An antibody Fv against a Nostoc phage tail protein

We start with an antibody Fv that sits across a patch of loops and helices on its target, an HK97-gp10 family phage tail protein from an unclassified Nostoc. Structures and outcomes here are all computed: a prediction, not an assay, decides each verdict.

The target sequence: MFNYTIKASGPLFEGKVTTKKIIEAALKETADFAKNTVKNVTPVKSGALKSGWLTTVNRKSVTLSNSVIYAPYVEKKVQMVNRSLPVINENLQQNIAKGINKLK

The starting design: VH: QVELVQSGAEVKKPGESLKISCKGSGYTSTLQFIGWVRQAPGKGLEWMGEINLDDGKTEYSPSFQGQVTISADKSISTAYLQWSSLKASDTAMYYCARGNVDPPMFDYWGQGTLVTVSS VL: DIALTQPASVSGSPGQSITISCTGTSSDIGRYNLVSWYQQHPGKAPKLMIYEVSKRPSGVSNRFSGSKSGNTASLTISGLQAEDEADYYCSSLSSDGYVIVFGGGTKLTVL

Predicted structure:
């Protein structure tokens, strides 16, 4: 089973209850973005690989997973996740910044 | 319809260089992998390596790493297999084949290029 | 390198059914449902006959079928015809899951 975890870390993430709610909301929003982003670069012939993407949101992380047995083979060849990481990480930072700005 | 057309047969001497080609057409997807497969006379199929035509990234079988160079020209949908110094043991039929990744298999094959290396 | 074991030859008479085996390990054939079968007539390129253990590409006769049990895949040809005389190769992902490997090949003779 293929898994990749994107962590929200640093001094901001160790703070108050309000900051925890902001981080949780940002991670949920990032999960949807991440799933759609990797789906858009996933090769399709059978469609199984594209349909196999799932996200799991944890306290400080989002995990992308794909249960298709050959997903690691395709990631090595195509780098569906690896080449998507910059835009996904940027999206997470934007979602956190939006939440912080709403506190003002 | 996908079609792979390879360059013609080659007769070479040991020590000479060689570059053979595999031109593809009819692709329905932007992601194309071309694999190279060797078949020595009377022997089975051996995967040598492959190239992603989109970004030029290569993968080699450990048995062929450093023995050949795989390259591509994306603008004409062509992959290449290249030797800097041929050996008699390089005498074989060489096939290119389109590598599919979802699922992994070789669904289209070129006609083959016979390479004969003799003194 | 031989990663997948096939019999060197098999034979049958027209109209019979024959089976060609392809044996790997629990880390390749036993782990993945990705066995492919290729037919190669003399002097011709291989042709994909079966993929994902049992699926036929468009244009391949339903006389060709594939199956897998444990670490062994099988290609079955029913209603054997003279044109089926060829070499047959199985393939799978390697044990590490990153390389495609071929079996040694089986020569089918139709008597």
């Amino acid at each position: 089973m293929f898994n990749y975890t994107i962590k929200a870390s640093g001094p901001l993430f160790e703070g108050k209850v309000t900051t925890k709610k902001i981080i949780e909301a940002a991670l949920k929003e990032t999960a949807d973005f991440a799933k759609n982003t990797v789906k858009n670069v996933t090769p399709v012939k059978s469609g199984a690989l594209k349909s196999g993407w799932l996200t799991t949101v944890n306290r400080k992380s989002v995990t992308l997973s794909n249960s298709v047995i050959y997903a690691p083979y395709v990631e090595k060849k195509v780098q569906m996740v690896n080449r998507s990481l910059p835009v996904i990480n940027e999206n997470l930072q934007q979602n956190i910044a939006k939440g912080i700005n709403k506190l003002k | 319809q996908v079609e792979l057309v390879q360059s013609g047969a080659e007769v070479k001497k040991p020590g000479e260089s060689l570059k053979i080609s595999c031109k593809g057409s009819g692709y329905t997807s932007t992601l194309q992998f071309i694999g190279w497969v060797r078949q020595a006379p009377g022997k089975g199929l051996e995967w040598m390596g492959e190239i992603n035509l989109d970004d030029g990234k290569t993968e080699y079988s450990p048995s062929f790493q450093g023995q050949v160079t795989i390259s591509a020209d994306k603008s004409i949908s062509t992959a290449y297999l290249q030797w800097s110094s041929l050996k008699a043991s390089d005498t074989a039929m060489y096939y290119c084949a389109r590598g599919n990744v979802d699922p992994p298999m070789f669904d289209y094959w070129g006609q083959g290029t016979l390479v004969t290396v003799s003194s | 390198d031989i990663a997948l074991t096939q019999p060197a030859s098999v034979s049958g008479s027209p109209g019979q059914s024959i089976t060609i085996s392809c044996t790997g390990t629990s880390s390749d054939i036993g782990r993945y449902n990705l066995v492919s079968w290729y037919q190669q007539h003399p002097g011709k390129a291989p042709k994909l006959m079966i993929y994902e253990v049992s699926k036929r590409p468009s244009g391949v006769s339903n006389r060709f079928s594939g199956s897998k049990s444990g670490n062994t895949a099988s290609l079955t040809i029913s209603g054997l015809q003279a044109e089926d005389e060829a070499d047959y190769y199985c393939s799978s992902l390697s044990s590490d899951g990153y390389v495609i490997v071929f079996g040694g090949g089986t020569k089918l003779t139709v008597l």

Numbering runs sequentially along each chain, without an antibody scheme. Heavy-chain CDR-H3 lies at the centre of the site. Its V101 rests among target P43, Y73, V74 and K77, its D102 hydrogen-bonds to the target loop from K45 to G47, and its P103 and P104 lie against target Y70. To one side, heavy-chain L31 and F33 touch target V78, while heavy-chain E50 and E59 form salt bridges with target K77 and K76, respectively. The light chain meets the target stretch from I69 to K76. Each variant is compared with the parent sequence, meaning the best design so far.

We begin with heavy-chain V to W at position 101, and the predicted verdict is detrimental. Valine fits among target P43, Y73, V74 and K77, a largely nonpolar setting if we include the lysine's carbon chain. With tryptophan, the binder cannot be placed reliably, so we can only infer that the indole is too bulky.

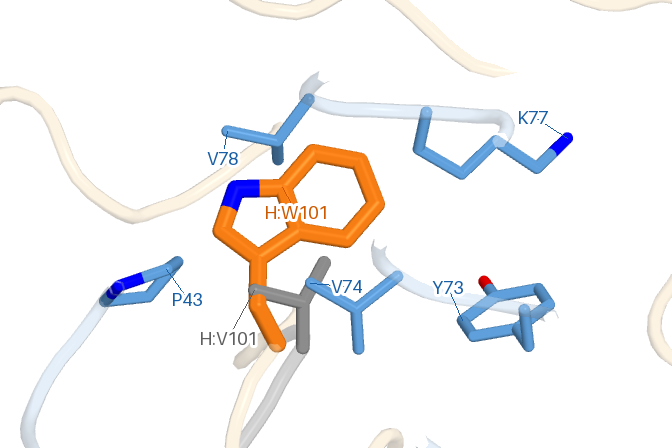
Heavy-chain V to W at position 101 near target P43, Y73, V74 and K77, with the old side chain gray, the new one orange and target residues blue. Dashes in these pictures mark polar contacts in a single prediction; the discussion ignores those that don't recur across predictions.

So here's the deal with light-chain Y to L at position 98: it is predicted to bind the target about the same. This CDR-L3 tyrosine lies against target P72, Y73 and K76, and leucine keeps only K76. The ring's extra reach apparently adds little, and the parent sequence stands.

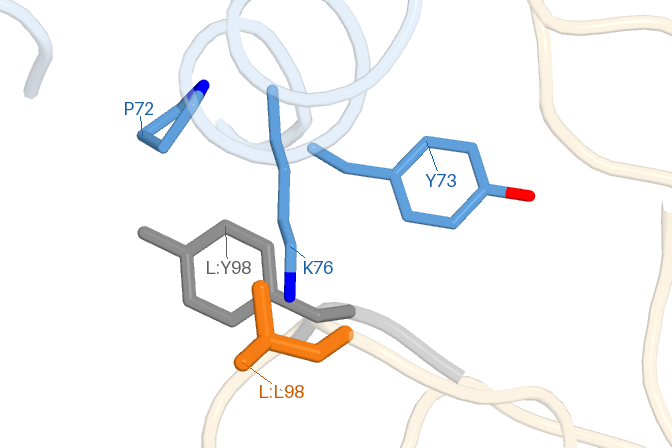
Light-chain Y to L at position 98, beside target P72, Y73 and K76.

The modelled complex bearing light-chain Y to N at position 98 is likely no tighter or looser than the parent's. Asparagine also gives up target P72 and Y73, but touches K76 and hydrogen-bonds to it. Elsewhere, heavy-chain K57 gains a hydrogen bond to the target K76 backbone, heavy-chain E59 a salt bridge with target K77, and heavy-chain D102 contact with target L49. New contacts need not add up to a gain, and tyrosine stays.

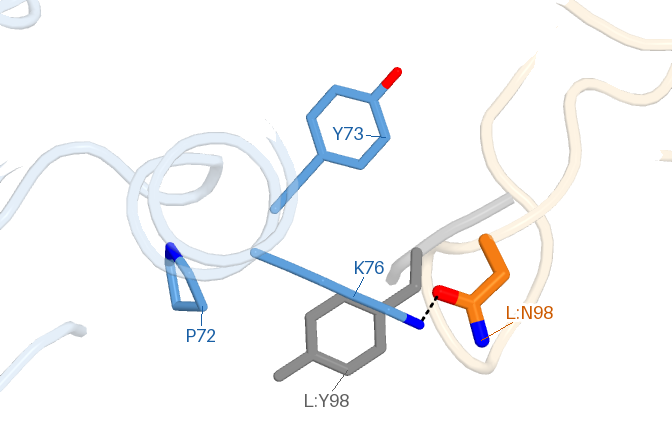
Light-chain Y to N at position 98, beside target P72, Y73 and K76.

Here heavy-chain P to G at position 104 lowers predicted binding. Proline lies against target Y70 and Y73, and its ring is a natural partner for aromatic faces. The glycine variant has no dependable placement. Plausibly it loses that surface and loosens CDR-H3 as well.

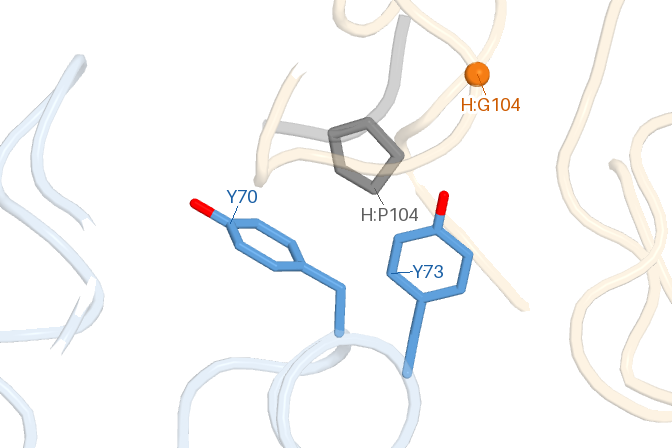
Heavy-chain P to G at position 104, laid onto the parent's pose, with target Y70 and Y73.

With heavy-chain N to Y at position 52, the computed affinity for the target falls. This CDR-H2 asparagine only grazes target K77, and the variant's position is uncertain, so contacts do not explain the loss. A large ring may crowd the lysine.

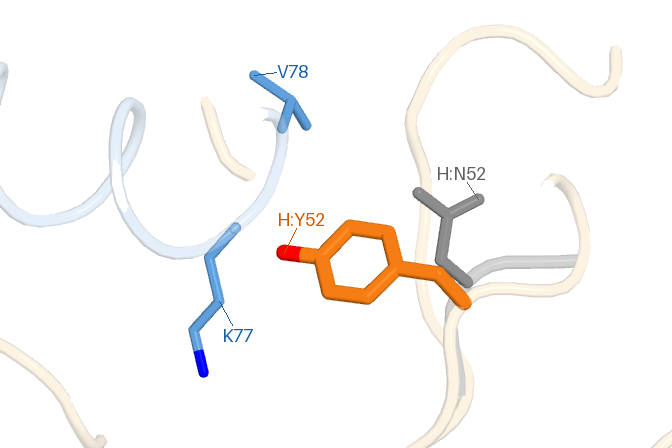
Heavy-chain N to Y at position 52, near target K77 and V78.

With heavy-chain P to S at position 103, the modelled binder appears to hold the target less tightly. Proline rests on target Y70, whereas serine yields no trustworthy arrangement. A small, polar, more flexible residue probably replaces neither the ring's contact nor its restraint on the backbone.

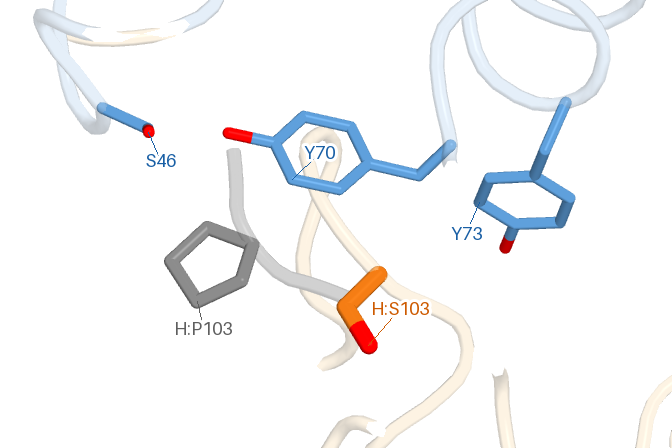
Heavy-chain P to S at position 103, with target S46, Y70 and Y73.

For light-chain G to A at position 97, the predicted verdict is inconsequential. Glycine in CDR-L3 just brushes target Y73, and alanine just brushes K76. Heavy-chain E59 gains a salt bridge with target K77, while light-chain Y98 loses contact with target K76. This looks like minor reshuffling at the rim, and it is not carried forward.

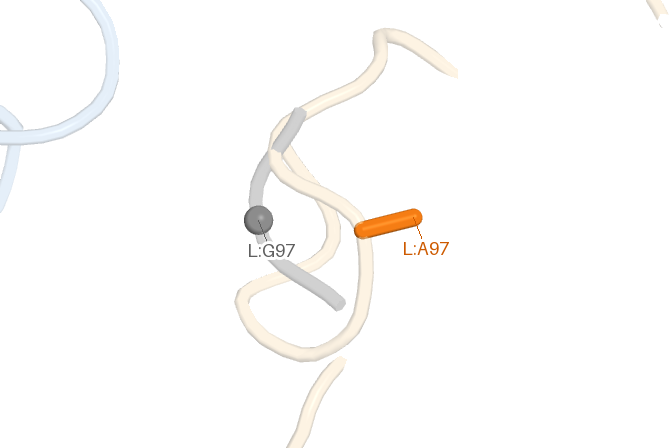
Light-chain G to A at position 97, with the old binder laid onto the new pose and no target residue close enough to draw.

Here's the deal with heavy-chain L to Y at position 31: it is predicted to bind the target better. Leucine in CDR-H1 touches target P43 and V78. Tyrosine keeps that packing and adds hydrogen bonds to the target V41 backbone and to target R83. The likely advantage is a ring that covers the nonpolar patch while carrying a hydroxyl to polar partners beyond it. Heavy-chain E59 also pairs with target K77, although that bridge appears in neutral variants too. Y31 enters the parent sequence.

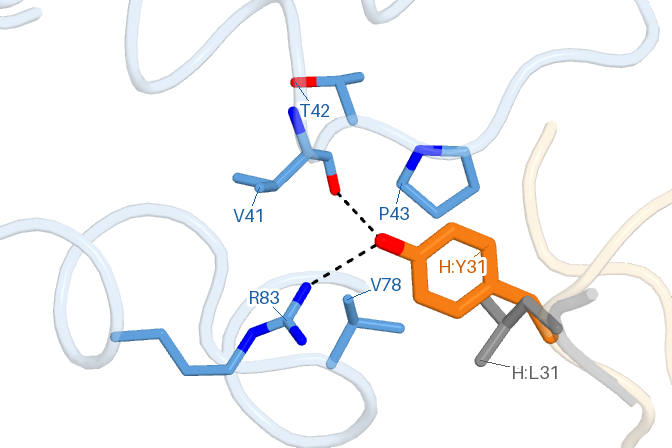
Heavy-chain L to Y at position 31, among target V41, P43, V78 and R83.

The modelled complex bearing light-chain V to I at position 99 is likely just as tight as the new parent's. Neither side chain at this CDR-L3 position makes lasting contact with the target, so the extra carbon presumably has nothing to engage. Valine stays.

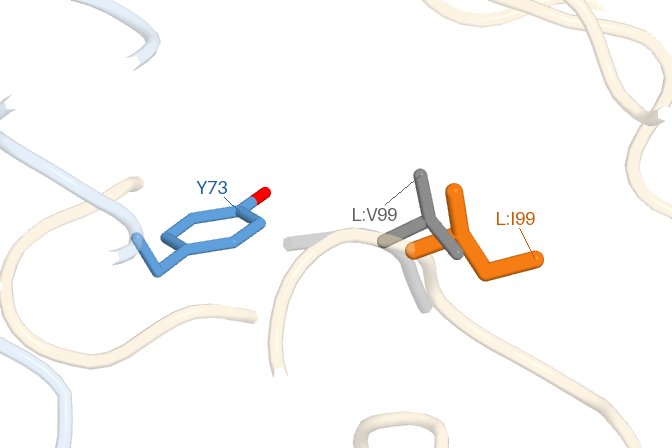
Light-chain V to I at position 99, with target Y73.

Here heavy-chain P to V at position 103 sharply lowers predicted binding. Proline's contact with target Y70 gives way to a complex with no reliable geometry. Since valine is nonpolar too, hydrophobicity alone seems insufficient, and proline's closed ring may be what counts.

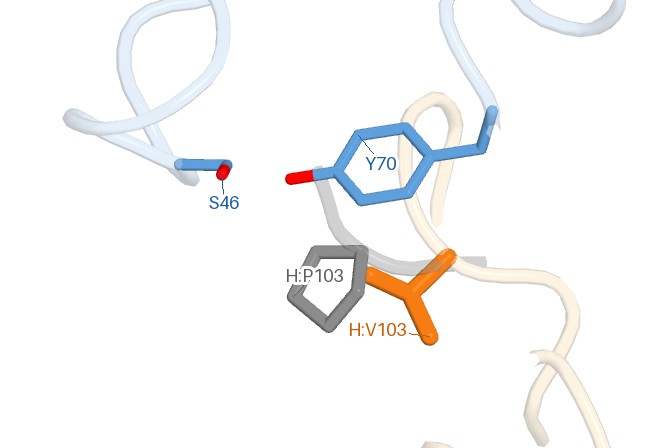
Heavy-chain P to V at position 103, near target S46 and Y70.

With heavy-chain P to Y at position 103, the expected affinity falls steeply. An aromatic ring could in principle stack on target Y70, where proline sits, but no convincing arrangement emerges. Taken with serine and valine, this suggests that the turn needs proline's shape.

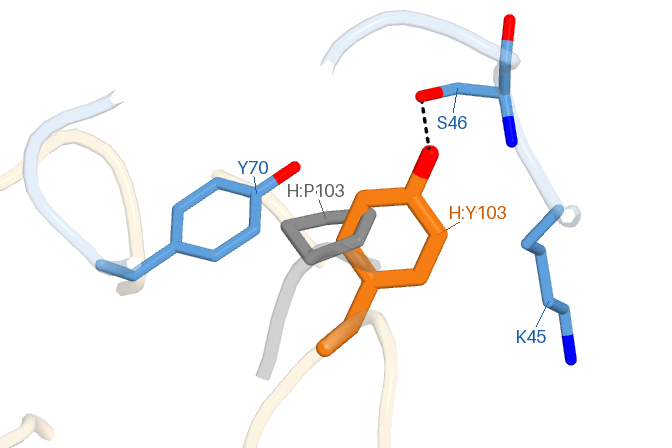
Heavy-chain P to Y at position 103, near target K45, S46 and Y70.

With heavy-chain D to I at position 102, the binder appears, in the prediction, to bind less tightly. In the parent, aspartate hydrogen-bonds to the target backbone at K45, S46, G47 and L49, and to the side chains of target S46 and Y70. A carboxylate suits such a cradle of backbone amides. The variant's placement is unresolved, but isoleucine's side chain cannot accept hydrogen bonds, which probably explains the loss.

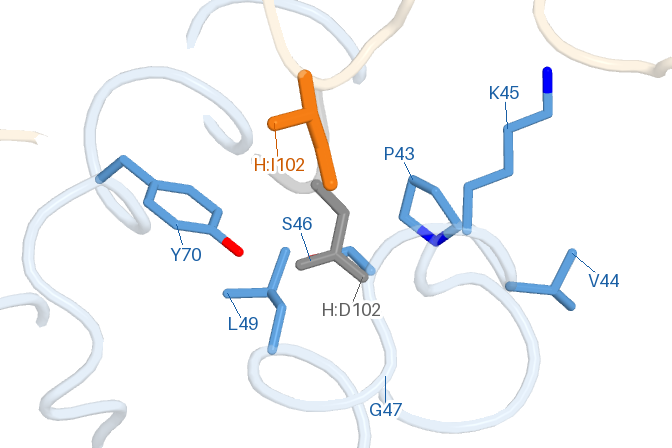
Heavy-chain D to I at position 102, with target K45, S46, G47, L49 and Y70.

For heavy-chain P to Y at position 104, the computed verdict is strongly detrimental. Proline nestles against target Y70 and Y73, and with tyrosine the binder finds no clear seat. Both removing and enlarging this side chain hurt, so a compact, rigid ring seems to be the fit.

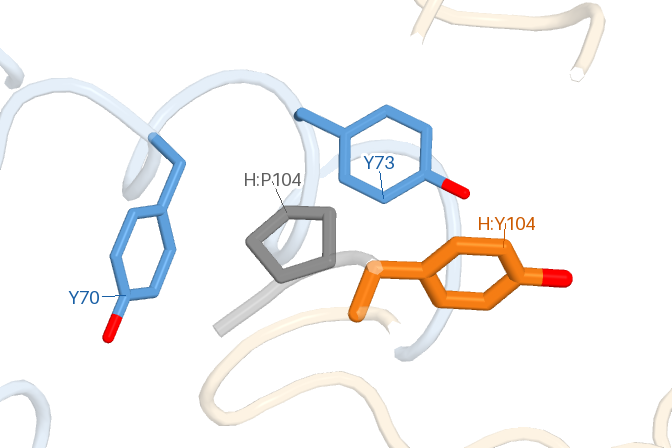
Heavy-chain P to Y at position 104, beside target Y70 and Y73.

So here's the deal with heavy-chain V to R at position 101: it is expected to bind far worse. Valine in this parent touches target P43, Y73 and V74, while arginine's contacts cannot be assigned with confidence. It would probably push a long, charged group into a nonpolar hollow near the target's own lysines.

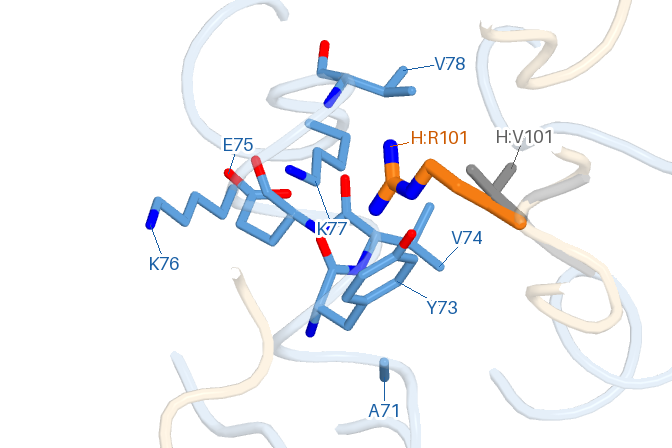
Heavy-chain V to R at position 101, laid onto the parent's pose, with target Y73, V74, K76 and K77.

The modelled complex bearing heavy-chain N to E at position 100 is likely tighter than the parent's. Both residues lean on target K45 from CDR-H3. A negative charge plausibly suits that lysine, especially with positively charged heavy-chain R98 close by. Yet glutamate shows no salt bridge to it, and heavy-chain D107 loses its own, while heavy-chain V101 regains contact with target K77. The contacts therefore explain the gain only in part. E100 joins Y31 in the parent sequence.

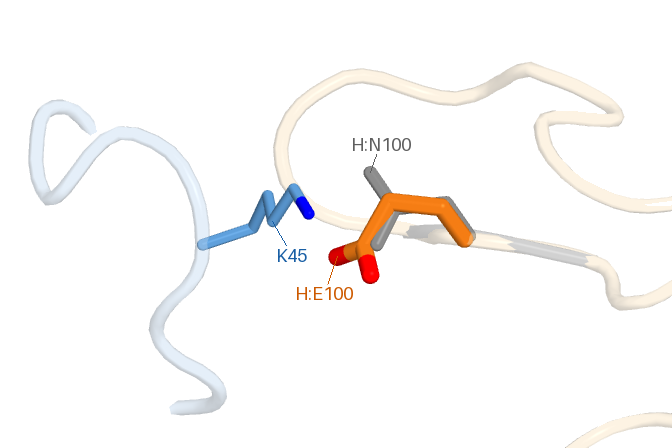
Heavy-chain N to E at position 100, beside target K45.

Here heavy-chain V to L at position 101 raises predicted binding. Leucine keeps valine's contacts with target P43, V74 and K77 and lets go of Y73, while neighbouring heavy-chain D102 now packs against target S46. Leucine may fill the hollow more comfortably, adding a little reach without tryptophan's bulk or arginine's charge. L101 is carried forward.

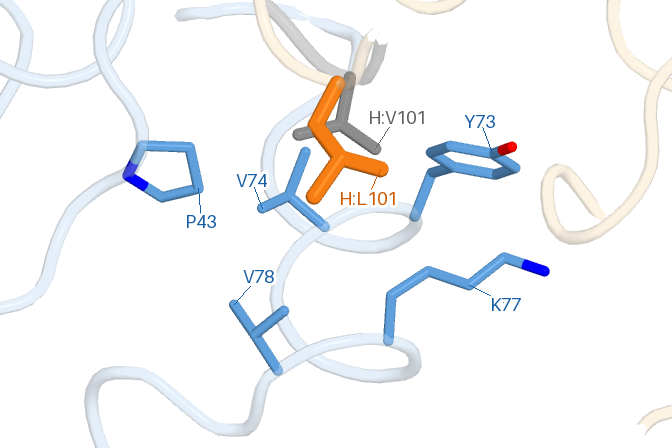
Heavy-chain V to L at position 101, among target P43, Y73, V74 and K77.

With heavy-chain D to R at position 102, the computed affinity falls a long way. Aspartate now packs against target V44, S46 and L49, while keeping its hydrogen bonds to that loop and to target Y70. Arginine leaves the binder without a credible position. Its length and reversed charge are probably both unsuited to a site lined with hydrogen-bond donors.

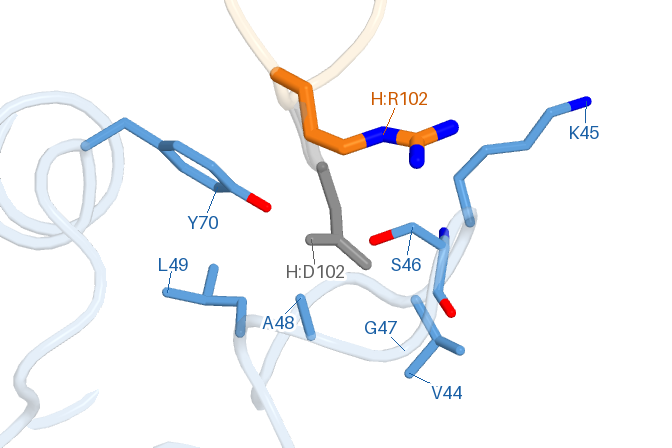
Heavy-chain D to R at position 102, laid onto the parent's pose, with target V44 through L49 and Y70.

With heavy-chain P to M at position 103, the modelled binder appears to hold the target far less tightly. Proline still rests on target Y70, and where methionine would sit is uncertain. A flexible nonpolar chain is no substitute either, which again points to proline's control of the loop.

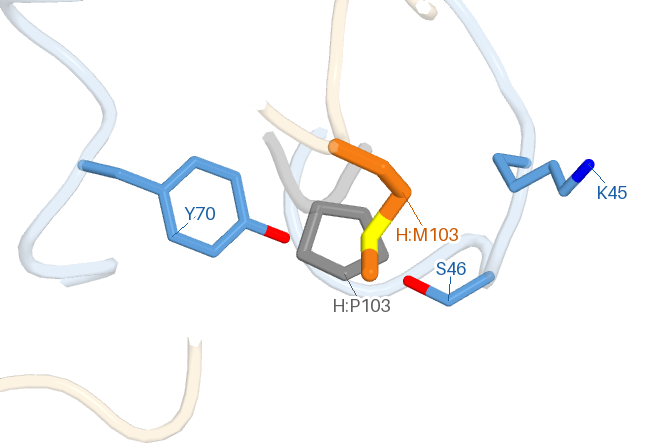
Heavy-chain P to M at position 103, near target K45, S46 and Y70.

The best design overall carries three heavy-chain substitutions: L to Y at position 31, N to E at position 100, and V to L at position 101. It is predicted to bind far better than the starting design, with moderate confidence in the modelled interface.

Its sequence: VH: QVELVQSGAEVKKPGESLKISCKGSGYTSTYQFIGWVRQAPGKGLEWMGEINLDDGKTEYSPSFQGQVTISADKSISTAYLQWSSLKASDTAMYYCARGELDPPMFDYWGQGTLVTVSS VL: DIALTQPASVSGSPGQSITISCTGTSSDIGRYNLVSWYQQHPGKAPKLMIYEVSKRPSGVSNRFSGSKSGNTASLTISGLQAEDEADYYCSSLSSDGYVIVFGGGTKLTVL

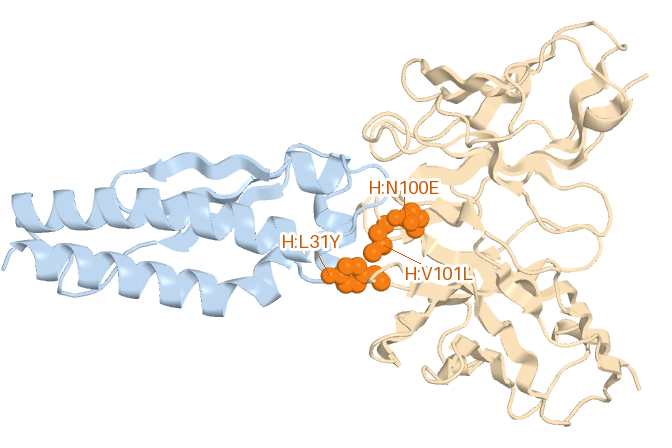
The whole final complex, with the target pale blue, the binder pale orange and the side chains that differ from the start as orange spheres.

So what does this target want from a binder? The predictions favor an interface carried by heavy-chain CDR-H3. That means glutamate at 100 beside target K45, a medium aliphatic side chain at 101, with leucine the best of those tried, aspartate at 102 to meet the target's loop backbone, and prolines at 103 and 104 against the target's tyrosines. They also favor tyrosine at heavy-chain 31, combining packing with hydrogen bonds. Heavy-chain F33, E50 and E59 face the target's K76 to V78 stretch with fitting aromatic and acidic chemistry, though no variant tests them.

Light-chain positions 97 to 99 tolerate the substitutions tried without predicted benefit. What the predictions disfavor is a very bulky or positively charged residue at heavy-chain 101, a large ring at heavy-chain 52, a nonpolar or basic replacement for heavy-chain D102, and the loss of either CDR-H3 proline.